Client: The target is an ABM domain-containing protein, and the binder is a nanobody.

Target sequence: MYKIRRVYRSKAGEAANLARLVYEQAKIYRDSGHRGEFTVSYNGYTLPGEQNMVILEWQDDKIMSPMRTGNNRPFEGIEAGLKFRPLIESQHIEFFEMIDPATMGDSCFI

Starting nanobody: QVQLVESGGGLVQAGGSLRLSCAASGSNISNAEMGWYRQAPGKQRELVAAIVDEDLIIYADSVKGRFTLSRDNAKNTVYLQMNSLKPEDTAVYYCNVEDYYPYWGQGTQVTVSS

Folding the sequences together gives this model.
Amino acid sequence: MYKIRRVYRSKAGEAANLARLVYEQAKIYRDSGHRGEFTVSYNGYTLPGEQNMVILEWQDDKIMSPMRTGNNRPFEGIEAGLKFRPLIESQHIEFFEMIDPATMGDSCFI
Amino acid sequence: QVQLVESGGGLVQAGGSLRLSCAASGSNISNAEMGWYRQAPGKQRELVAAIVDEDLIIYADSVKGRFTLSRDNAKNTVYLQMNSLKPEDTAVYYCNVEDYYPYWGQGTQVTVSS
């Protein structure tokens, strides 16, 4: 089981707006069955740490290309991403293995 | 680095046509998502049209049926054919290429007079 994190760095002052739009896109992908449950978090100007950050996280049992090719992406999700692209300064994706006592046994010592 | 040069903007009467070109230079732009955005004074930059995946083209609702996006892979160039232009199409038009980062052109002005 993997935790996948997409990190967006927004233009100054746009973190809350970008977070909402990222949430709407992720909801489209979840509701269509393309992706599972997710969370969206952000830091605008009210928290310690790096400002203008939006974090999208979900879990998957497979690591897949960040750019999924083919016709199974819902049109509305693709369109949503194109529409919020002007708010993004940079982005990257991170992958983590999740700790699970049931799966850590024999597989931890490969 | 990716470099983008837009051309083809100008002044046109309502109902007229323009063709915008965006020539891309740099390595590894094959299969990139490419398209056009526009920004009118006092407004946010908005999607006009983009080529996504191999052959999927997405248009903003306000331009469907009037604008046609095409790509010439041999020249690394995208074209936006704009027909039946309206005063509300007046904006700076920006070419966009996304490969891991968004790349933007400098913009070309389109002005549609009534």
């Amino acid at each position: 089981m993997y935790k996948i994190r997409r990190v967006y760095r927004s233009k100054a002052g746009e973190a809350a707006n970008l977070a909402r739009l990222v949430y709407e896109q992720a909801k489209i992908y979840r509701d269509s069955g393309h992706r599972g449950e997710f969370t969206v978090s952000y830091n605008g100007y009210t928290l310690p740490g790096e400002q203008n950050m939006v974090i999208l996280e979900w879990q998957d049992d497979k690591i897949m290309s960040p750019m999924r090719t083919g016709n199974n992406r819902p049109f509305e999700g693709i369109e949503a991403g194109l529409k919020f692209r002007p708010l993004i300064e940079s982005q990257h994706i991170e992958f983590f293995e999740m700790i699970d006592p049931a799966t850590m046994g024999d597989s931890c010592f490969i | 680095q990716v470099q983008l040069v837009e051309s083809g903007g100008g002044l046109v009467q309502a109902g007229g046509s323009l063709r915008l070109s965006c020539a891309a230079s740099g390595s590894n732009i094959s299969n990139a998502e490419m398209g056009w955005y526009r920004q009118a004074p006092g407004k946010q930059r908005e999607l006009v049209a983009a080529i996504v995946d191999e052959d999927l083209i997405i248009y903003a609702d306000s331009v469907k049926g009037r604008f046609t996006l095409s790509r010439d892979n041999a020249k690394n160039t995208v074209y936006l054919q704009m027909n039946s232009l309206k005063p509300e199409d007046t904006a700076v038009y920006y070419c966009n290429v996304e490969d891991y980062y968004p790349y933007w052109g400098q913009g070309t002005q389109v002005t549609v007079s009534s």

What is the site like?

Consultant: It centers on a target helix, where Phe75, Ile78, Leu82 and Pro86 offer a nonpolar surface, with the positive charges of Arg73 and Arg85 nearby. Numbering is sequential along each chain and follows no antibody scheme. Every structure and binding effect here is computed, not measured. Each round makes substitutions in the best binder so far, called the reference.

Client: What do Val52→Gly, Asp53→Glu, Tyr59→Phe and Asn96→Val do?

Consultant: Val52 rests on target Ile78 and Leu82, Asp53 pairs with target Arg73, Tyr59 grazes target Glu79, and Asn96 hydrogen-bonds to target Arg85. The predicted effect is strongly negative. No reliable pose emerges, but glycine probably gives up packing, and valine's side chain cannot hydrogen-bond.

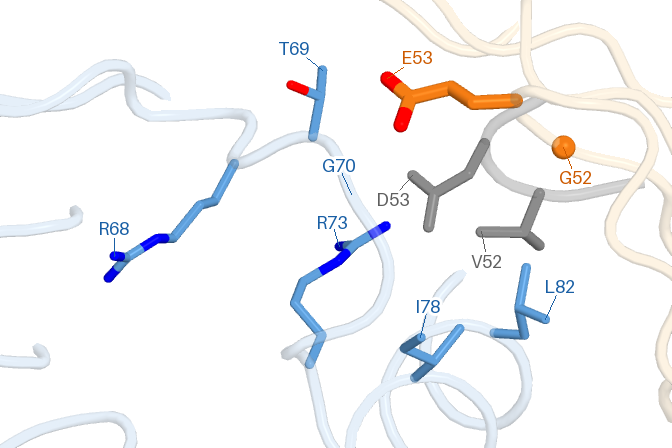
Asp53→Glu and Val52→Gly are overlaid on the earlier pose, with old side chains gray, new ones orange, and target residues, including Arg73, Ile78 and Leu82, blue. Dashes in these pictures mark polar contacts in a single prediction; a bond that most other predictions lack is treated as absent in the text.

Client: What about Ile58→Ala, Asn96→Lys and Pro102→Ala?

Consultant: Ile58 lies against target Phe75, Ile78, Glu79 and Leu82, while Asn96 bonds to target Arg85 and Pro102 skims it. The set is computed to be very unfavorable. Its placement is uncertain, though alanine may leave a gap and lysine may repel the arginine.

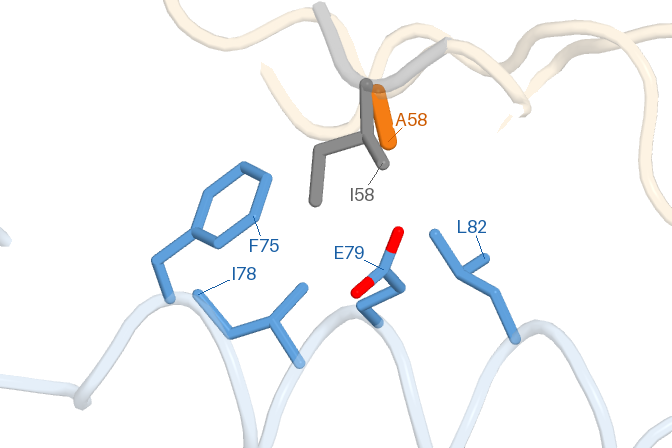
Ile58→Ala is overlaid on the earlier pose beside target Phe75, Ile78, Glu79 and Leu82.

Client: And Glu33→Phe, Ala50→Val and Ile58→His?

Consultant: Glu33 forms salt bridges with target Arg73 and Arg85, and the other two touch target Leu82. This variant is far inferior by the score and has no dependable pose. Removing the negative charge between two arginines is one plausible cause.

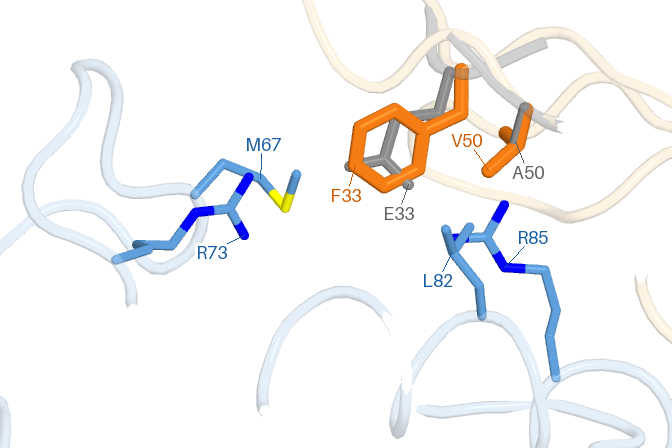
Glu33→Phe and Ala50→Val appear on the earlier pose with target Arg73, Leu82 and Arg85.

Client: How do Val52→Leu, Leu56→Gln and Pro102→Lys fare?

Consultant: Val52 sits on the target helix, Leu56 brushes target Ile78, and Pro102 brushes target Arg85 and Ile88. The round is expected to reduce affinity sharply. The geometry is unresolved, but leucine could crowd the helix, and lysine brings positive charge toward an arginine.

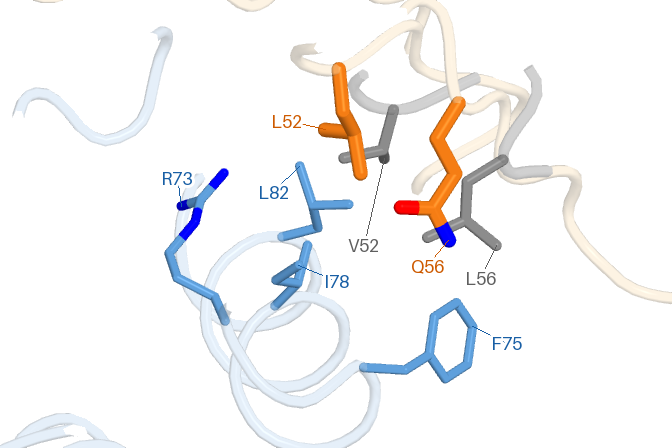
Val52→Leu and Leu56→Gln are shown with target Phe75, Ile78 and Leu82.

Client: What happens with Glu33→Asp and Asp53→Asn?

Consultant: Both original acids pair with target Arg73, and Glu33 also reaches target Arg85. The predicted effect is negative. New contacts cannot be assigned, though shortening one acid and neutralizing the other would be expected to weaken those salt bridges.

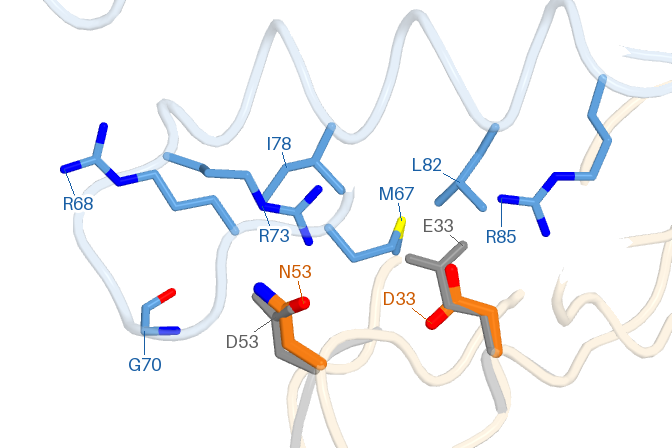
Glu33→Asp and Asp53→Asn are laid on the earlier pose near target Arg73 and Arg85.

Client: And Leu56→Pro, Ile58→Thr, Tyr59→Phe and Tyr101→Trp?

Consultant: Ile58 covers part of the target helix, while Leu56, Tyr59 and Tyr101 only graze target Ile78, Glu79 and Ser90, respectively. The combination is computed to be highly unfavorable. With no trustworthy pose, I can only suggest that threonine offers less nonpolar surface and proline strains the binder's CDR2 loop.

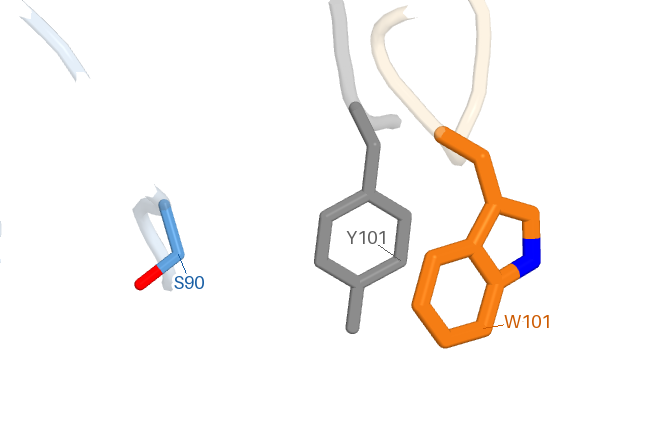
Tyr101→Trp is overlaid on the earlier pose beside target Ser90.

Client: What of Ala50→Ile, Val52→Ile, Ile58→Leu and Asn96→Tyr?

Consultant: The first three surround target Leu82, and Asn96 bonds to target Arg85. By the score, the result is far inferior, and it finds no clear placement. The patch stays nonpolar, so its shape may matter, although the change at 96 could also be responsible.

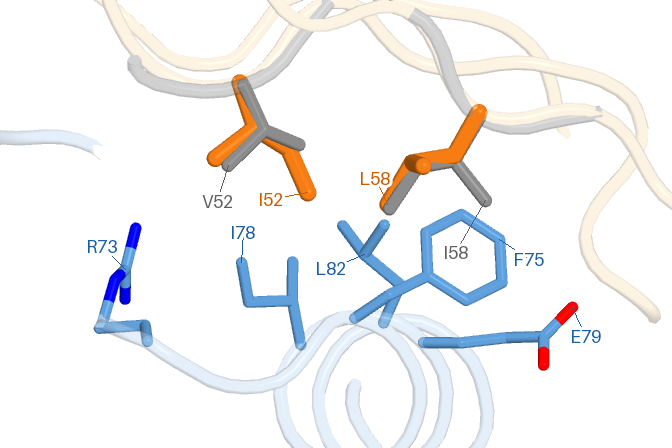
Ile58→Leu and Val52→Ile appear on the earlier pose with target Phe75, Ile78 and Leu82.

Client: How about Leu56→Val with Asn96→Asp?

Consultant: Leu56 has marginal contact with target Ile78, and Asn96 has its hydrogen bond to target Arg85. The pair is expected to reduce affinity. An acid near arginine looks attractive, and without a reliable pose the contacts do not explain the loss.

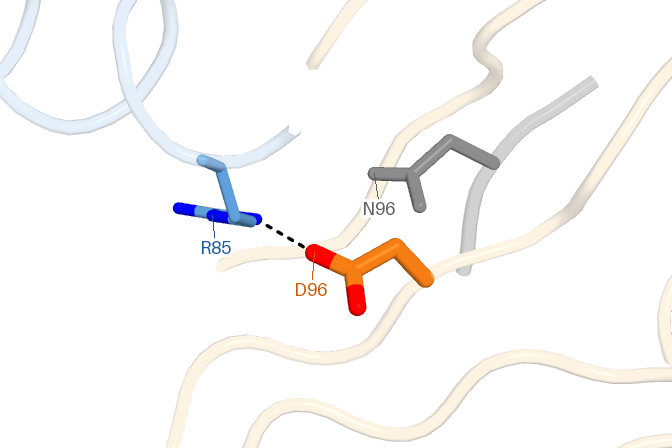
Asn96→Asp is shown with target Arg85.

Client: What follows from Asp53→Ser, Asn96→His and Pro102→Glu?

Consultant: Asp53 pairs with target Arg73, while Asn96 bonds to target Arg85 and Pro102 lies at its edge. The round is computed to be unfavorable. The binder shifts and Glu102 forms a salt bridge with target Arg85, but Ser53 and His96 keep only faint contacts, and binder Glu33 loses its own bridge to that arginine. New hydrogen bonds elsewhere apparently fail to compensate.

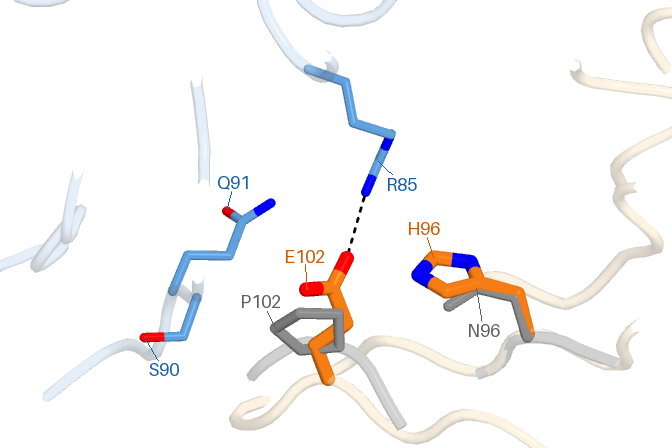
Pro102→Glu and Asn96→His are shown near target Arg85 and Gln91, with the old binder laid on the new pose.

Client: And Glu33→Arg with Glu98→Tyr?

Consultant: Both glutamates pair with target Arg85. Glu33 also engages target Arg73, and Glu98 hydrogen-bonds to target Gln91. The predicted effect is heavily negative, with no settled pose. Removing two acids and adding a positive charge probably spoils the match with the arginines.

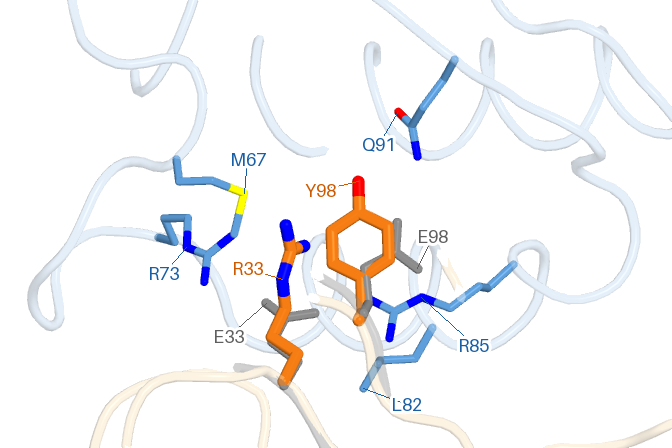
Glu33→Arg and Glu98→Tyr are laid on the earlier pose with target Arg73, Arg85 and Gln91.

Client: What do Asn96→Gly and Tyr100→Asp give?

Consultant: Asn96 bonds to target Arg85, and Tyr100 just reaches target Gln91. They are expected to reduce affinity greatly when replaced this way. The arrangement is uncertain, but glycine forfeits the side-chain bond and may loosen the binder's CDR3 loop, while aspartate removes an aromatic surface.

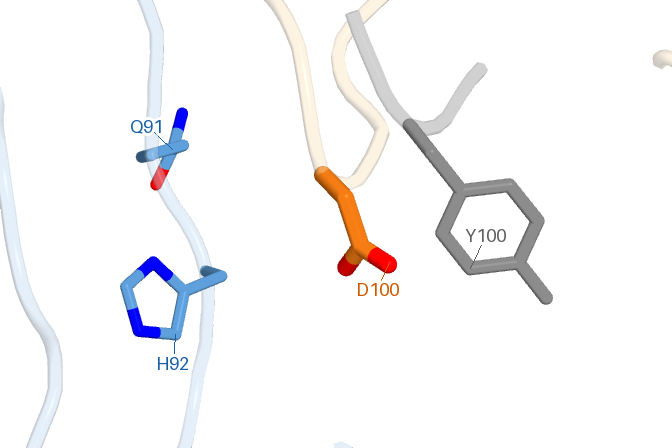
Tyr100→Asp is shown with target Gln91 and His92.

Client: What about Glu98→Ser and Asp99→Tyr?

Consultant: Glu98 has its salt bridge to target Arg85 and hydrogen bond to target Gln91, whereas Asp99 has no lasting contact. The pair is computed to be favorable and becomes the reference. Ser98 loses both polar interactions but still touches target Arg85, and Tyr99 settles against target Met67. An aromatic ring suits methionine's flexible, nonpolar side chain, so that packing may outweigh the losses.

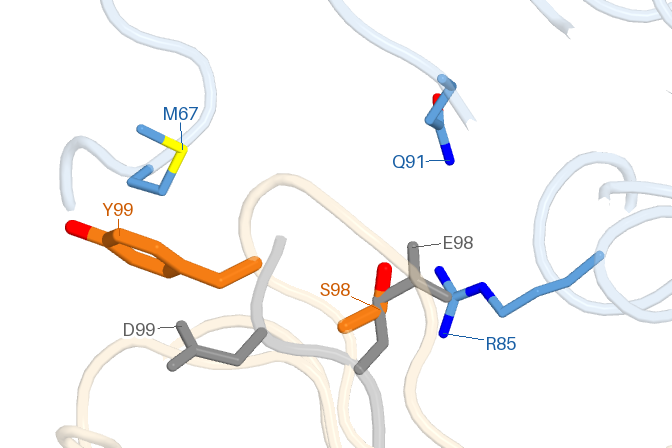
Glu98→Ser and Asp99→Tyr are shown with target Met67, Arg85 and Gln91.

Client: From there, what do Ser98→Glu, Tyr100→Trp and Pro102→Gly do?

Consultant: In this reference, Ser98 and Pro102 lean on target Arg85, and Tyr100 on target Met67. The variant is superior by the score, and all three substitutions carry forward. The pose shifts, costing binder Ile58 some helix contact, and Glu98 regains its bond to target Gln91. Trp100 nestles against target Ser65, Pro66, Ile93 and Phe95. The backbones of Trp100 and Gly102 hydrogen-bond to those of target Ile93 and Gln91, respectively. The larger ring and this pairing along a strand probably both help, though their shares cannot be separated.

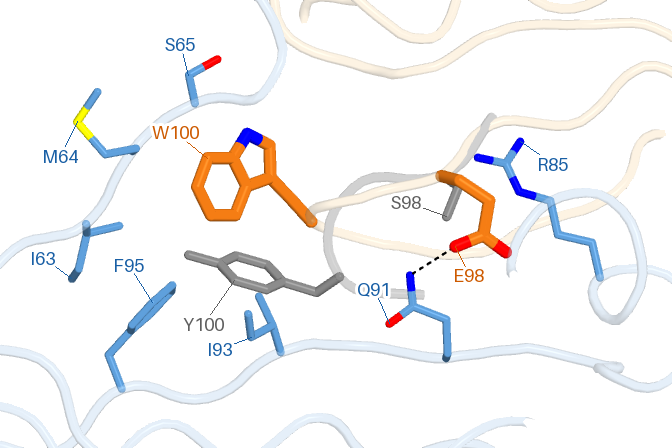
Tyr100→Trp and Ser98→Glu are shown with target Arg85, Gln91, Ile93 and Phe95, with the old binder laid on the new pose.

Client: And Asp53→Gly with Tyr99→Thr?

Consultant: Asp53 now only skims target Pro66 and Met67. Tyr99 rests on target Pro66, and its backbone bonds to target Arg6. The predicted effect is negative, so the reference stays. Gly53 has no stable partner, Thr99 makes only glancing contacts, and binder Val52 loses its hold on target Arg73 and Leu82. Threonine may be too small to replace the ring, and glycine may loosen CDR2.

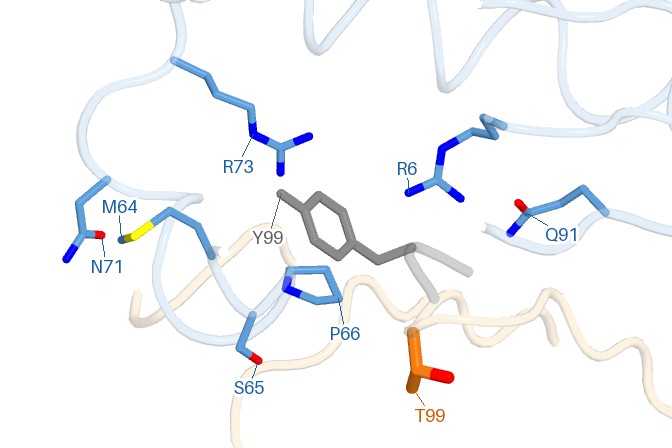
Tyr99→Thr is shown with target Arg6, Pro66 and Gln91.

Client: How do Asn31→Asp and Met34→Val compare?

Consultant: Asn31 grazes target Met67, and Met34 has no consistent target contact. The score is essentially unchanged, and neither is kept. Asp31 grazes the same methionine and Val34 stays out of contact, suggesting that both are peripheral. Binder Tyr99 loses its backbone bond to target Arg6 at no evident cost.

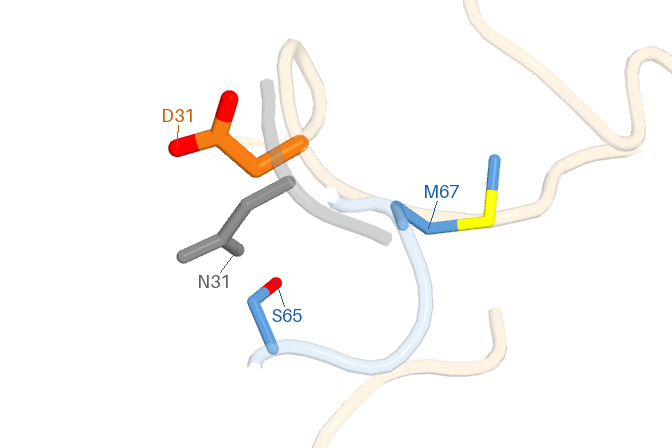
Asn31→Asp is shown with target Ser65 and Met67.

Client: What about Ser30→Lys with Asn31→Asp?

Consultant: Both original residues lightly touch target Met67. The pair is computed to be about neutral, leaving the reference in place. Lys30 finds no steady partner and Asp31 only brushes target Ser65 and Met67, so the new charges probably have little to act on.

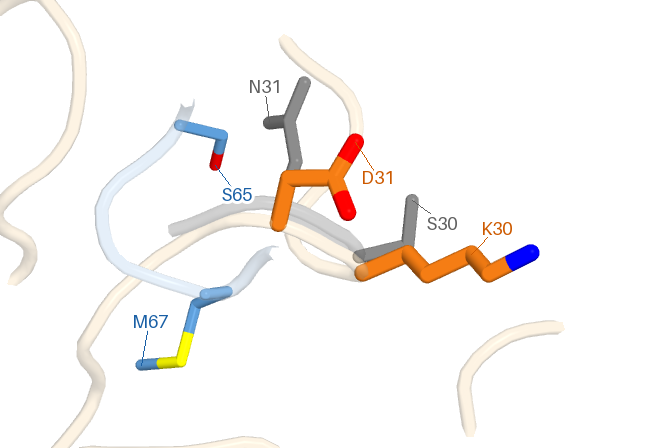
Asn31→Asp and Ser30→Lys appear beside target Ser65 and Met67.

Client: And Asn28→Ser, Asn31→Asp, Met34→Val and Glu54→Gly?

Consultant: Of these, only Asn31 makes even light contact, with target Met67. The set is expected to enhance affinity and becomes the reference. Gly54 just reaches target Thr69, neighboring Asp53 gains hydrogen bonds to the backbones of target Gly70 and Arg73, and binder Trp104 meets target Glu89. The substitutions at 31 and 34 are neutral as a pair, which points toward 28, 54 or the combination. Glycine's flexibility may let CDR2 fit the target loop more closely.

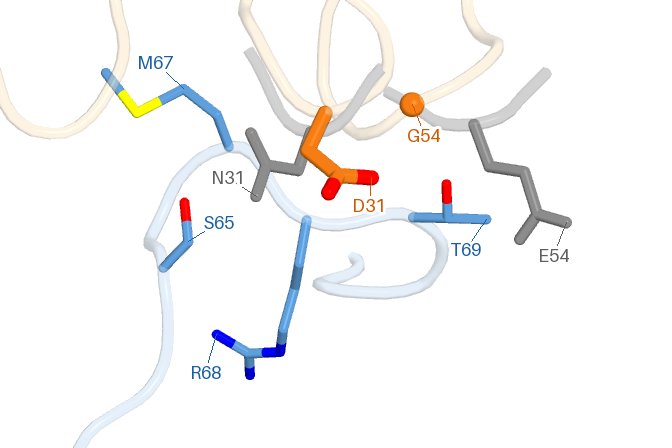
Asn31→Asp and Glu54→Gly are shown with target Met67, Arg68 and Thr69.

Client: What do Glu33→Tyr, Asn96→Tyr and Tyr99→Ser do?

Consultant: Glu33 bridges target Arg73 and Arg85, Asn96 bonds to the latter, and Tyr99 now lies on target Ser65 and Met67. This variant is far inferior by the score. Both new tyrosines touch target Arg85, and Tyr96 bonds to target Gln91, but the salt bridges from 33 vanish and Ser99 merely grazes target Arg6. Binder Ala50 and Val52 also come off target Leu82, so the added bulk may pry that patch away.

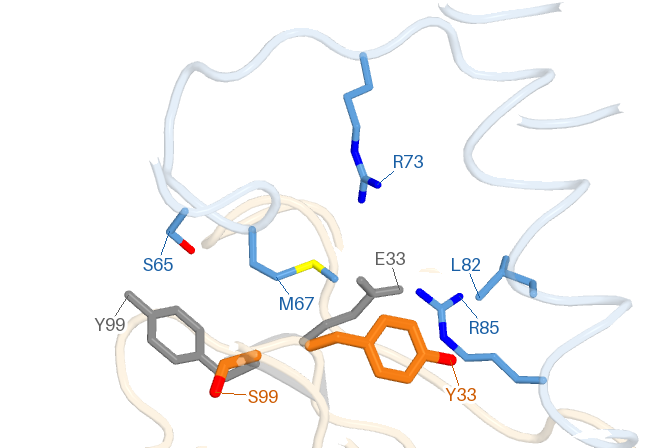
Glu33→Tyr and Tyr99→Ser are shown with target Ser65, Met67, Arg73 and Arg85.

Client: Which design is best overall?

Consultant: The reference carrying Asn28→Ser, Asn31→Asp, Met34→Val, Glu54→Gly, Asp99→Tyr, Tyr100→Trp and Pro102→Gly, with position 98 back to glutamate. It is far superior to the start by the score, and its interface is predicted with confidence.

Final sequence: QVQLVESGGGLVQAGGSLRLSCAASGSSISDAEVGWYRQAPGKQRELVAAIVDGDLIIYADSVKGRFTLSRDNAKNTVYLQMNSLKPEDTAVYYCNVEYWYGYWGQGTQVTVSS

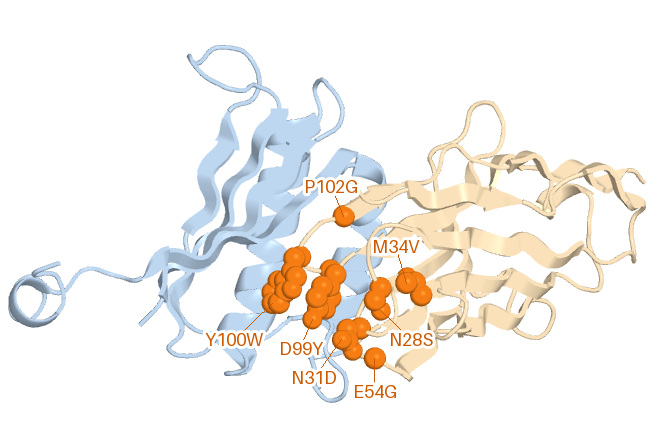
The whole final complex shows the target in pale blue and the binder in pale orange, with side chains that differ from the start as orange spheres.

Client: So what does this target want from a binder?

Consultant: The predictions favor three features, each inferred from grouped substitutions. The first is polar partners for the target's arginines: an acid at binder 33 long enough to reach Arg73 and Arg85, aspartate at 53 for the former, and asparagine at 96 for the latter.

The second is a closely fitted nonpolar patch around target Leu82, made by binder Leu47, Ala50, Val52 and Ile58, with framework Tyr37 bonding to that target leucine's backbone.

The third is an aromatic CDR3 running along the target strand. Binder Tyr99 covers target Met67, Trp100 lies against target Ile93 and Phe95, and Glu98 and the backbone of Gly102 bond to target Gln91. Glycine at binder 54 may also help the fit, while the changes tried at 30, 31 and 34 seem to matter little.

The predictions argue against adding positive charge near the arginines, replacing Glu33, Asp53 or Asn96, reshaping the nonpolar patch, and shrinking Tyr99 to a small polar residue.